User: The target is the glycosyl hydrolase family 98 putative carbohydrate-binding module domain-containing protein from Anaerocolumna, or possibly one domain of it.

Target sequence: MERTQLLFRTAPGSQALSGGTTTTLTSDFPNGIAVFHYPIIRILFGNRTSSGSSVTFNLIMLQGPELIGRLDSVTLSPGESFTRTYEVPGLALIIDASNNGTSDSYVDAFLYGFGPNKDWNC

Starting minibinder: SNMTEKEIEELAYEPEVVKELLSYFKEKGYDLSNNDDFFDAADVIMKEGTADQLNVFTAILYLIENDKEEFMKLLKEQ

Structure prediction before any mutation:
């Protein structure tokens, strides 16, 4: 049986973001989500219809402690969602979210890993 | 151990398999054309979904990214 791996998700029922704040959604993983075993990852981001403001999600690549780049930046209005697949050049990822307005917003984020282990030839 | 993108793509174009998961959520009362319901369904898959259901759910994500017309067609056929 072939399996997709769920690598990260926000708390069930969405995560609240206070107006004007930037929150590291992956903060429980201070060195980011390890992705070096997965040649391909997919994200699923959402901003709930009950949100008061748009939210900008940043998907950031790490190599060790070093931030090596931003893989993507996605702005979603209330009620919008976004999914995309990436070939991962880094060892770990972090996800942050910025609430662009003054009202609370409620977001969901999921990170999936796919494909053969990138290190299987070693 | 992990599915390849090619394997996910192949799964996404097995309409009977995709429809099985769509029907499962329709029976639970979810409207997967509604984004809030879609995220609630994603939580259900994480909480109680089988490994096969997780794979099919990510195949649905493949369709939404790469062939949204096909996803909407399959959804309407439910």
């Amino acid at each position: 049986m072939e399996r997709t791996q769920l690598l990260f998700r926000t708390a069930p029922g969405s995560q609240a973001l206070s107006g004007g704040t930037t929150t590291t959604l992956t903060s429980d993983f201070p060195n980011g989500i390890a992705v070096f075993h997965y040649p391909i990852i997919r994200i699923l981001f959402g901003n709930r219809t009950s949100s008061g403001s748009s939210v900008t999600f940043n998907l950031i690549m790490l190599q060790g402690p070093e931030l090596i780049g931003r893989l993507d930046s996605v702005t979603l209005s209330p009620g919008e969602s976004f999914t995309r697949t990436y070939e991962v050049p880094g060892l770990a990822l972090i996800i942050d979210a910025s609430n662009n307005g003054t009202s609370d917003s409620y977001v969901d984020a999921f990170l999936y890993g796919f494909g053969p282990n990138k290190d299987w030839n070693c | 151990s992990n599915m390849t993108e090619k394997e996910i793509e192949e799964l996404a174009y097995e309409p009977e398999v995709v429809k099985e998961l769509l029907s499962y959520f329709k029976e639970k009362g979810y409207d997967l054309s509604n984004n809030d319901d879609f995220f609630d369904a994603a939580d259900v898959i994480m909480k109680e979904g089988t490994a096969d259901q997780l794979n099919v759910f990510t195949a649905i994500l493949y369709l939404i990214e790469n062939d949204k017309e096909e996803f909407m067609k399959l959804l309407k056929e439910q």

All structures and outcomes here are computed predictions, with no experimental check behind them.

The first round is F39Q. Binder F39, in helix 3, lies against target L44, F45, G46, S81, D108 and F110. How would you describe the impact of this change on binding?

Advisor: Strongly negative, by prediction. The variant has no reliable placement on the target. Glutamine probably cannot cover this partly hydrophobic patch the way a flat, nonpolar ring does.

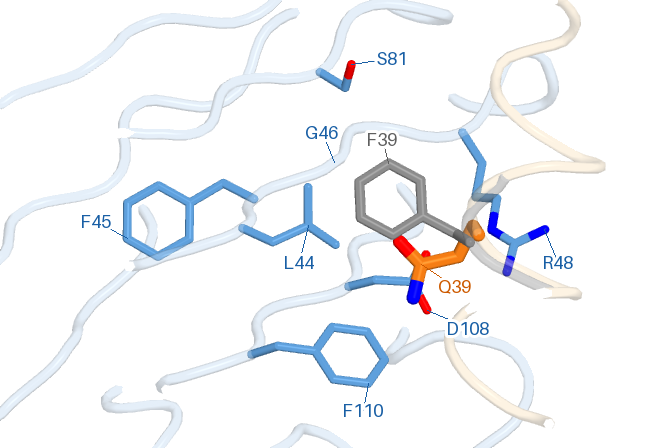
F39Q overlaid on the parent's pose, with the old side chain gray, the new one orange, and target residues including L44, F45 and F110 blue. Dashes in these pictures mark polar contacts in a single prediction; the discussion ignores those that don't recur across predictions.

User: Next is L54F/E65F, in helix 4. Binder L54 touches target T4 and Y112, while E65 forms a salt bridge with target R42, rests against R84 and T85, and hydrogen bonds to the backbone and side chain of T85. Tell me whether the pair affects binding.

Advisor: It seems to: predicted binding weakens sharply, and no dependable complex emerges. Phenylalanine cannot make the polar bonds of E65, and a ring may crowd position 54, but this round cannot separate those effects.

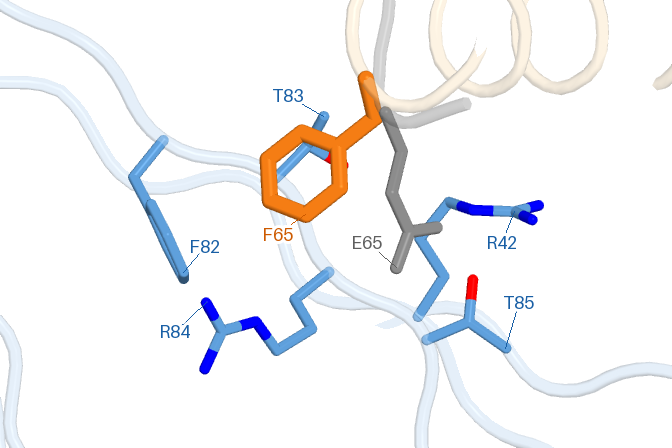
E65F overlaid on the parent's pose, with target R42, R84 and T85.

User: E65D alone shortens the binder side chain that holds target R42 and T85. Would this variant outcompete the parent sequence?

Advisor: No, it is predicted to lose by a wide margin, with its position on the target left uncertain. Aspartate keeps the charge but is one carbon shorter, which suggests that reach matters here.

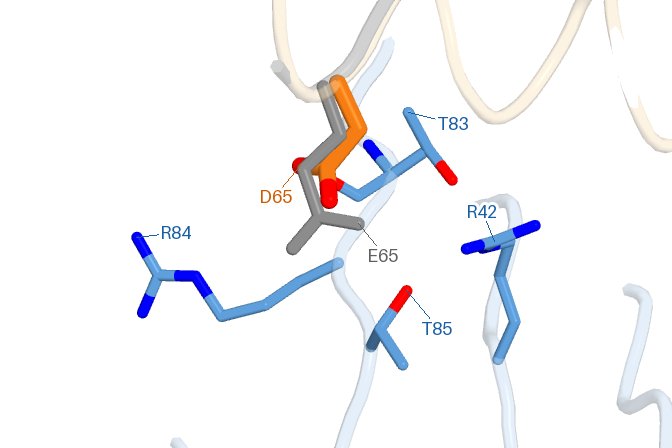
E65D beside target R42, T83, R84 and T85.

User: Binder E5, in helix 1, touches target I40 and, like E65, forms a salt bridge with target R42. Before I put E5F/E65V on the order sheet, does it hurt binding?

Advisor: Yes, modelled binding suffers badly, and there is no trustworthy arrangement to inspect. Target R42 loses both acidic partners to hydrophobic residues, a plausible cause, though each change's share is unknown.

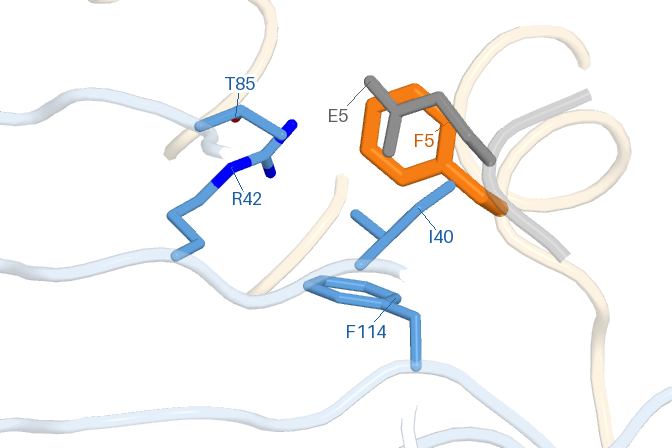
E5F with target I40, R42, T85 and F114.

User: Binder F57, in helix 4, leans on target L44. Is F57I harmful or helpful to the complex?

Advisor: Very harmful, according to the prediction, which no longer places the binder with confidence. That small contact hardly explains so large a loss. The ring may also support the binder's own fold, where isoleucine, branched close to the backbone, could fit poorly.

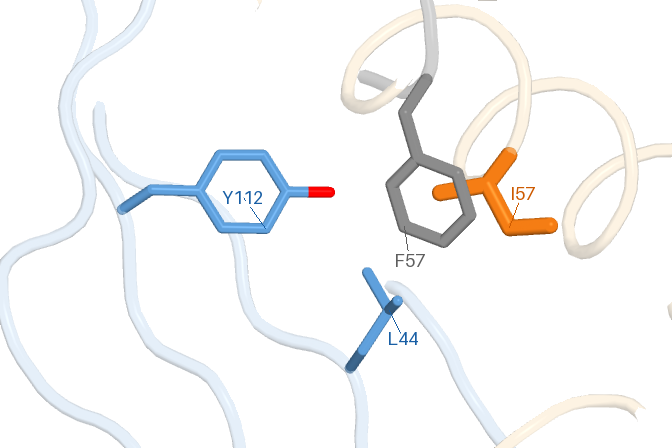
F57I near target L44 and Y112.

User: F39Y adds a hydroxyl to the binder ring that covers target L44, G46, D108 and their neighbors. Does this variant bind less or more avidly than the parent sequence?

Advisor: Far less avidly, as computed, and without a well-defined binding mode. The site may have no room for the hydroxyl, or may bury it without a suitable partner. Together with F39Q, this points to a close fit around phenylalanine.

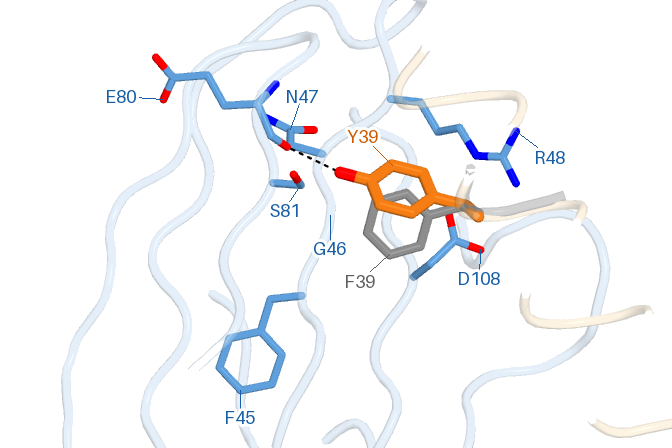
F39Y among target F45, G46, N47, S81 and D108.

User: Binder N2, in the opening loop, touches target G115, and D40, in helix 3, forms a salt bridge with target R48. What is the impact of N2H/D40A?

Advisor: Negative, most likely: predicted binding is weaker. Neither new residue keeps a stable hold on the target, and binder D36 loses its backbone hydrogen bond to R48. A looser grip on that arginine is a reasonable explanation, although N2H could contribute.

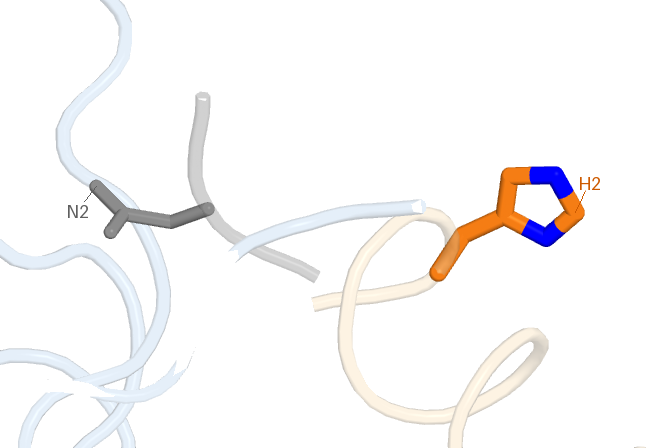
N2H with the parent overlaid on the variant's pose, and no target residue near enough to draw.

User: Binder S1 only grazes target M1, E2 and R3, while L61, in helix 4, nestles against target R42, L44 and Y112. Tell me whether S1D/L61R affects binding.

Advisor: It seems to: expected binding falls steeply, and the binder finds no convincing position. Arginine would bring a positive charge into a largely nonpolar contact beside target R42. That makes L61R the likelier culprit, but it is not isolated here.

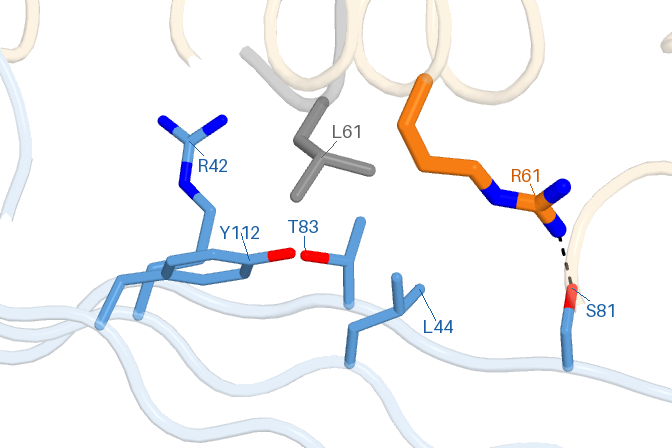
L61R with target R42, L44, T83 and Y112.

User: E65K reverses the charge of the binder residue bonded to target R42 and T85. Would it outcompete the parent sequence?

Advisor: No, it is expected to lose heavily, and its contacts cannot be read reliably. Lysine probably turns attraction to R42 into repulsion, and it cannot accept hydrogen bonds from T85. With E65D, this suggests that both charge and length count.

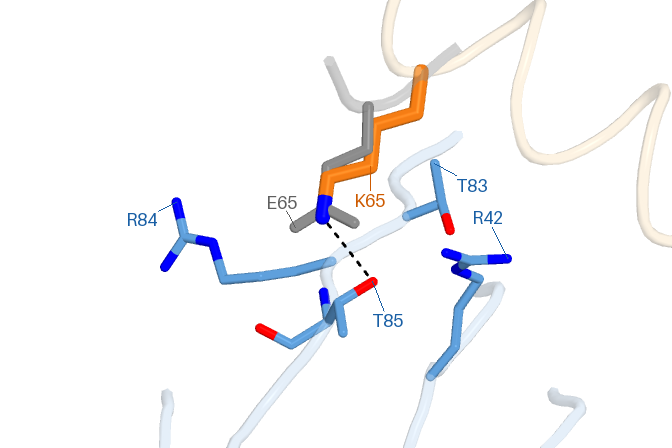
E65K beside target R42, T83, R84 and T85.

User: Binder D43, in helix 3, forms a salt bridge with target R9 and touches P12. Before I order D43P, does it hurt binding?

Advisor: Yes, predicted binding suffers greatly. Proline sits against target R9 and F110 without the salt bridge, and the binder shifts. Binder M3, E5 and I8 lose their respective contacts with target R3, R42 and F114, while binder N2 reaches F114, M3 hydrogen bonds through its backbone to R42, and E5 meets R84. Besides removing the charge, proline probably distorts the helix.

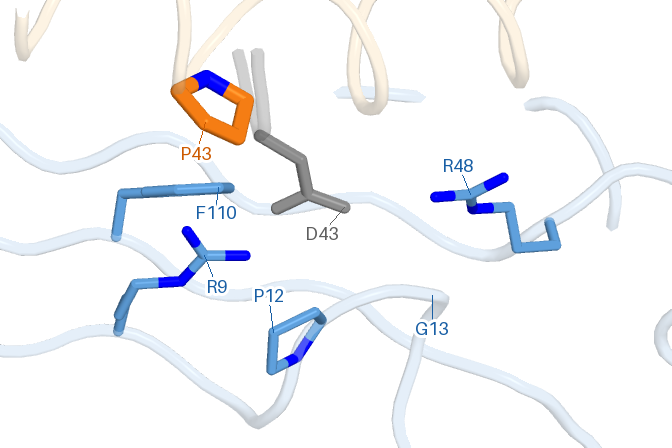
D43P with target R9, P12 and F110.

User: D43V/E65D alters the binder's salt bridge partners for target R9 and R42. Is it harmful or helpful?

Advisor: Severely harmful in the prediction, which yields no credible docked arrangement. E65D alone already causes a large loss, so this says little about valine, although it cannot pair its side chain with the charge of R9.

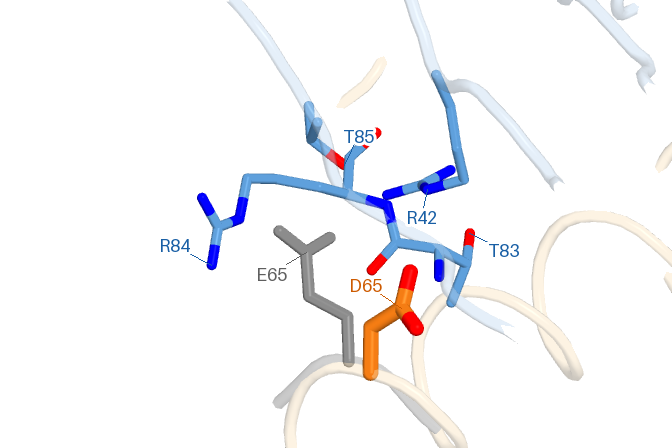
E65D overlaid on the parent's pose, near target R42, T83, R84 and T85.

User: Binder N2 rests on target G115, and Y62, in helix 4, just brushes target R42. Does N2D/Y62F bind less or more avidly than the parent sequence?

Advisor: About equally avidly, by prediction, so the parent sequence stays. Binder D2 skims target E2, and F62 still brushes R42. Binder M3 and D43 lose their contacts with target R3 and P12 at little apparent cost. Both changed positions seem peripheral.

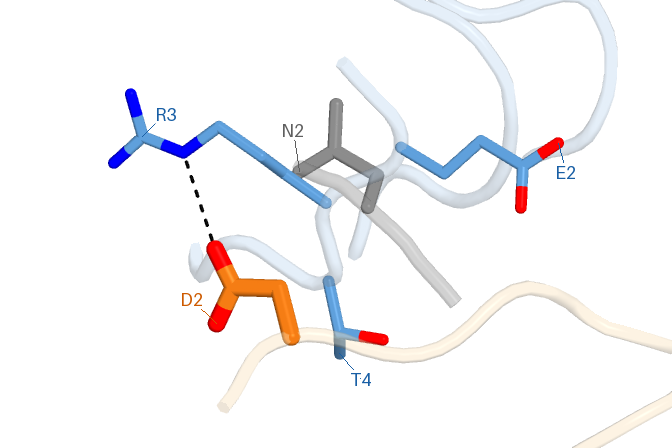
N2D with the parent overlaid on the variant's pose, showing target E2, R3 and T4.

User: In helix 4, binder F57 touches target L44 and I64 touches target T83. How would you describe the impact of F57L/I64K?

Advisor: Negative, with a clear drop in modelled binding. L57 scarcely reaches L44, and K64 makes no lasting contact. The binder shifts much as with D43P, trading contacts near its N-terminus and losing the salt bridge from its E5 to target R42. Thinner hydrophobic packing may let helix 4 slip, through either change or both.

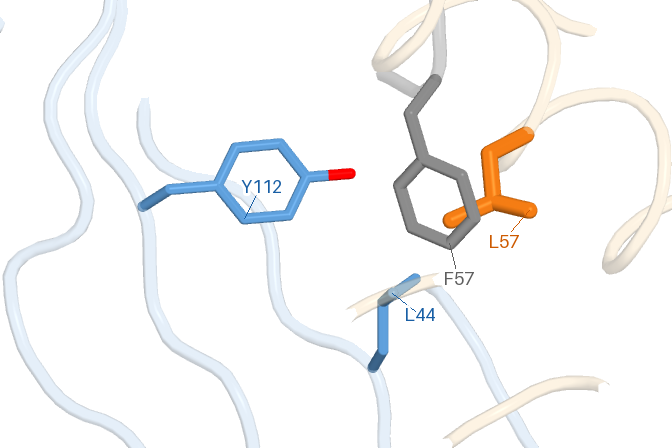
F57L near target L44 and Y112.

User: L61Q alone replaces the binder leucine lying against target R42, L44 and Y112. Tell me whether it affects binding.

Advisor: It seems to: computed binding is much weaker, and the bound orientation is uncertain. Since even an uncharged polar residue fares poorly, this position probably needs hydrophobic packing, which also fits the round containing L61R.

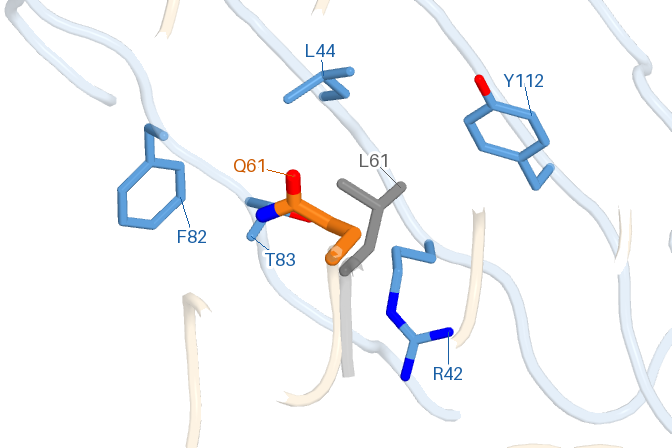
L61Q overlaid on the parent's pose, with target R42, L44, T83 and Y112.

User: In helix 3, binder N35 hydrogen bonds to target S81 and the backbone of G79, while A42 touches target F110. Would N35Q/A42H outcompete the parent sequence, still the starting design?

Advisor: Yes, it is predicted to, and it becomes the new parent sequence. Q35 keeps the S81 bond and now rests against G79 instead of bonding to it. H42 lies against target F110 and Y112 and hydrogen bonds to Y112. Binder S1, N2 and M3 also gain contacts with target M1, Q5 and T4, respectively. Histidine plausibly fills space that alanine leaves beside the aromatic rings, but the credit belongs to the pair.

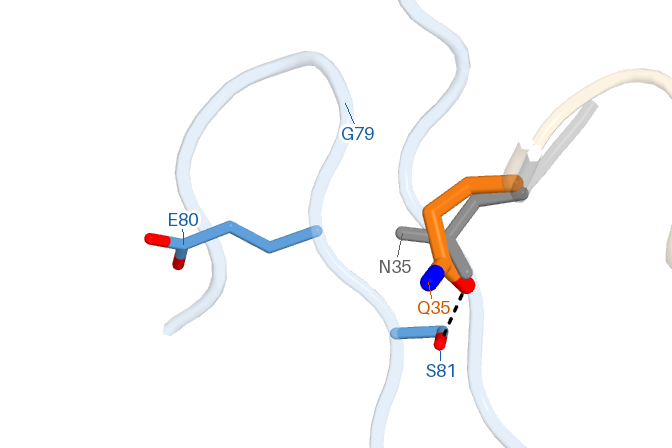
N35Q beside target G79, E80 and S81.

User: In this parent sequence, binder D43 pairs with target R9, touches P12 and hydrogen bonds to the backbone of G13. Before D43E goes on the order sheet, does it hurt binding?

Advisor: No, it is predicted to help, and the change is kept. E43 retains the R9 salt bridge and P12 contact, though not the G13 bond. Binder D36 gains a salt bridge with target R48, and L61 reaches target T83. The longer acid may hold R9 while letting the helices settle more comfortably.

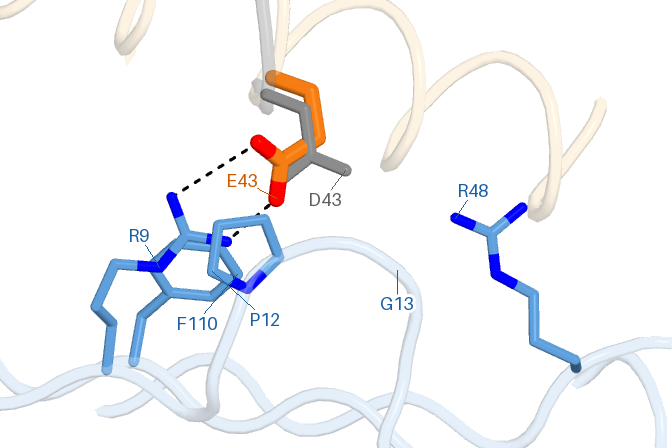
D43E with target R9, P12, G13, R48 and F110.

User: Which design comes out best overall?

Advisor: The one carrying N35Q/A42H/D43E, which is predicted to bind far better than the starting design and has a confidently modelled interface.

Final sequence: SNMTEKEIEELAYEPEVVKELLSYFKEKGYDLSNQDDFFDAHEVIMKEGTADQLNVFTAILYLIENDKEEFMKLLKEQ

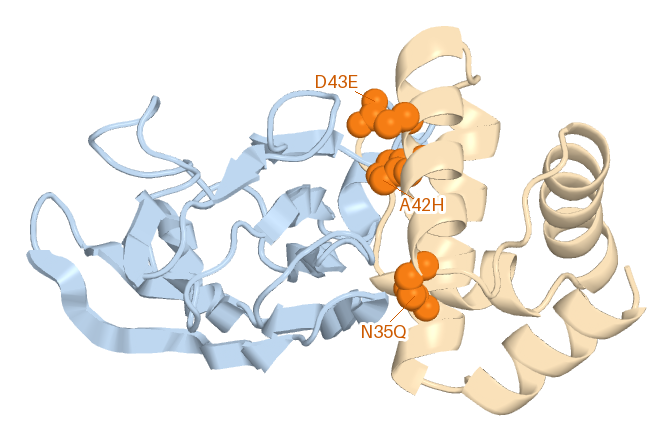
The whole final complex, with the target pale blue, the binder pale orange and the N35Q/A42H/D43E side chains as orange spheres.

User: What does this target want from a binder?

Advisor: The predictions favor a hydrophobic center on the target's strands around L44, F110 and Y112, supplied by binder helices 3 and 4. That means phenylalanine at 39 and leucine at 61, with phenylalanine kept at 57, perhaps for the fold. They also favor binder Q35 and H42 together, hydrogen bonding to target S81 and Y112.

Around that center, they favor acids facing the target's arginines: glutamate rather than aspartate at binder 65 for R42 and at 43 for R9. Binder E5 facing R42, and D36 and D40 facing R48, also look worth keeping, though none is changed alone. Binder positions 2 and 62 appear more tolerant.

They argue against glutamine or tyrosine at 39, polar residues at 61, isoleucine at 57, a shorter or positive side chain at 65, and proline at 43.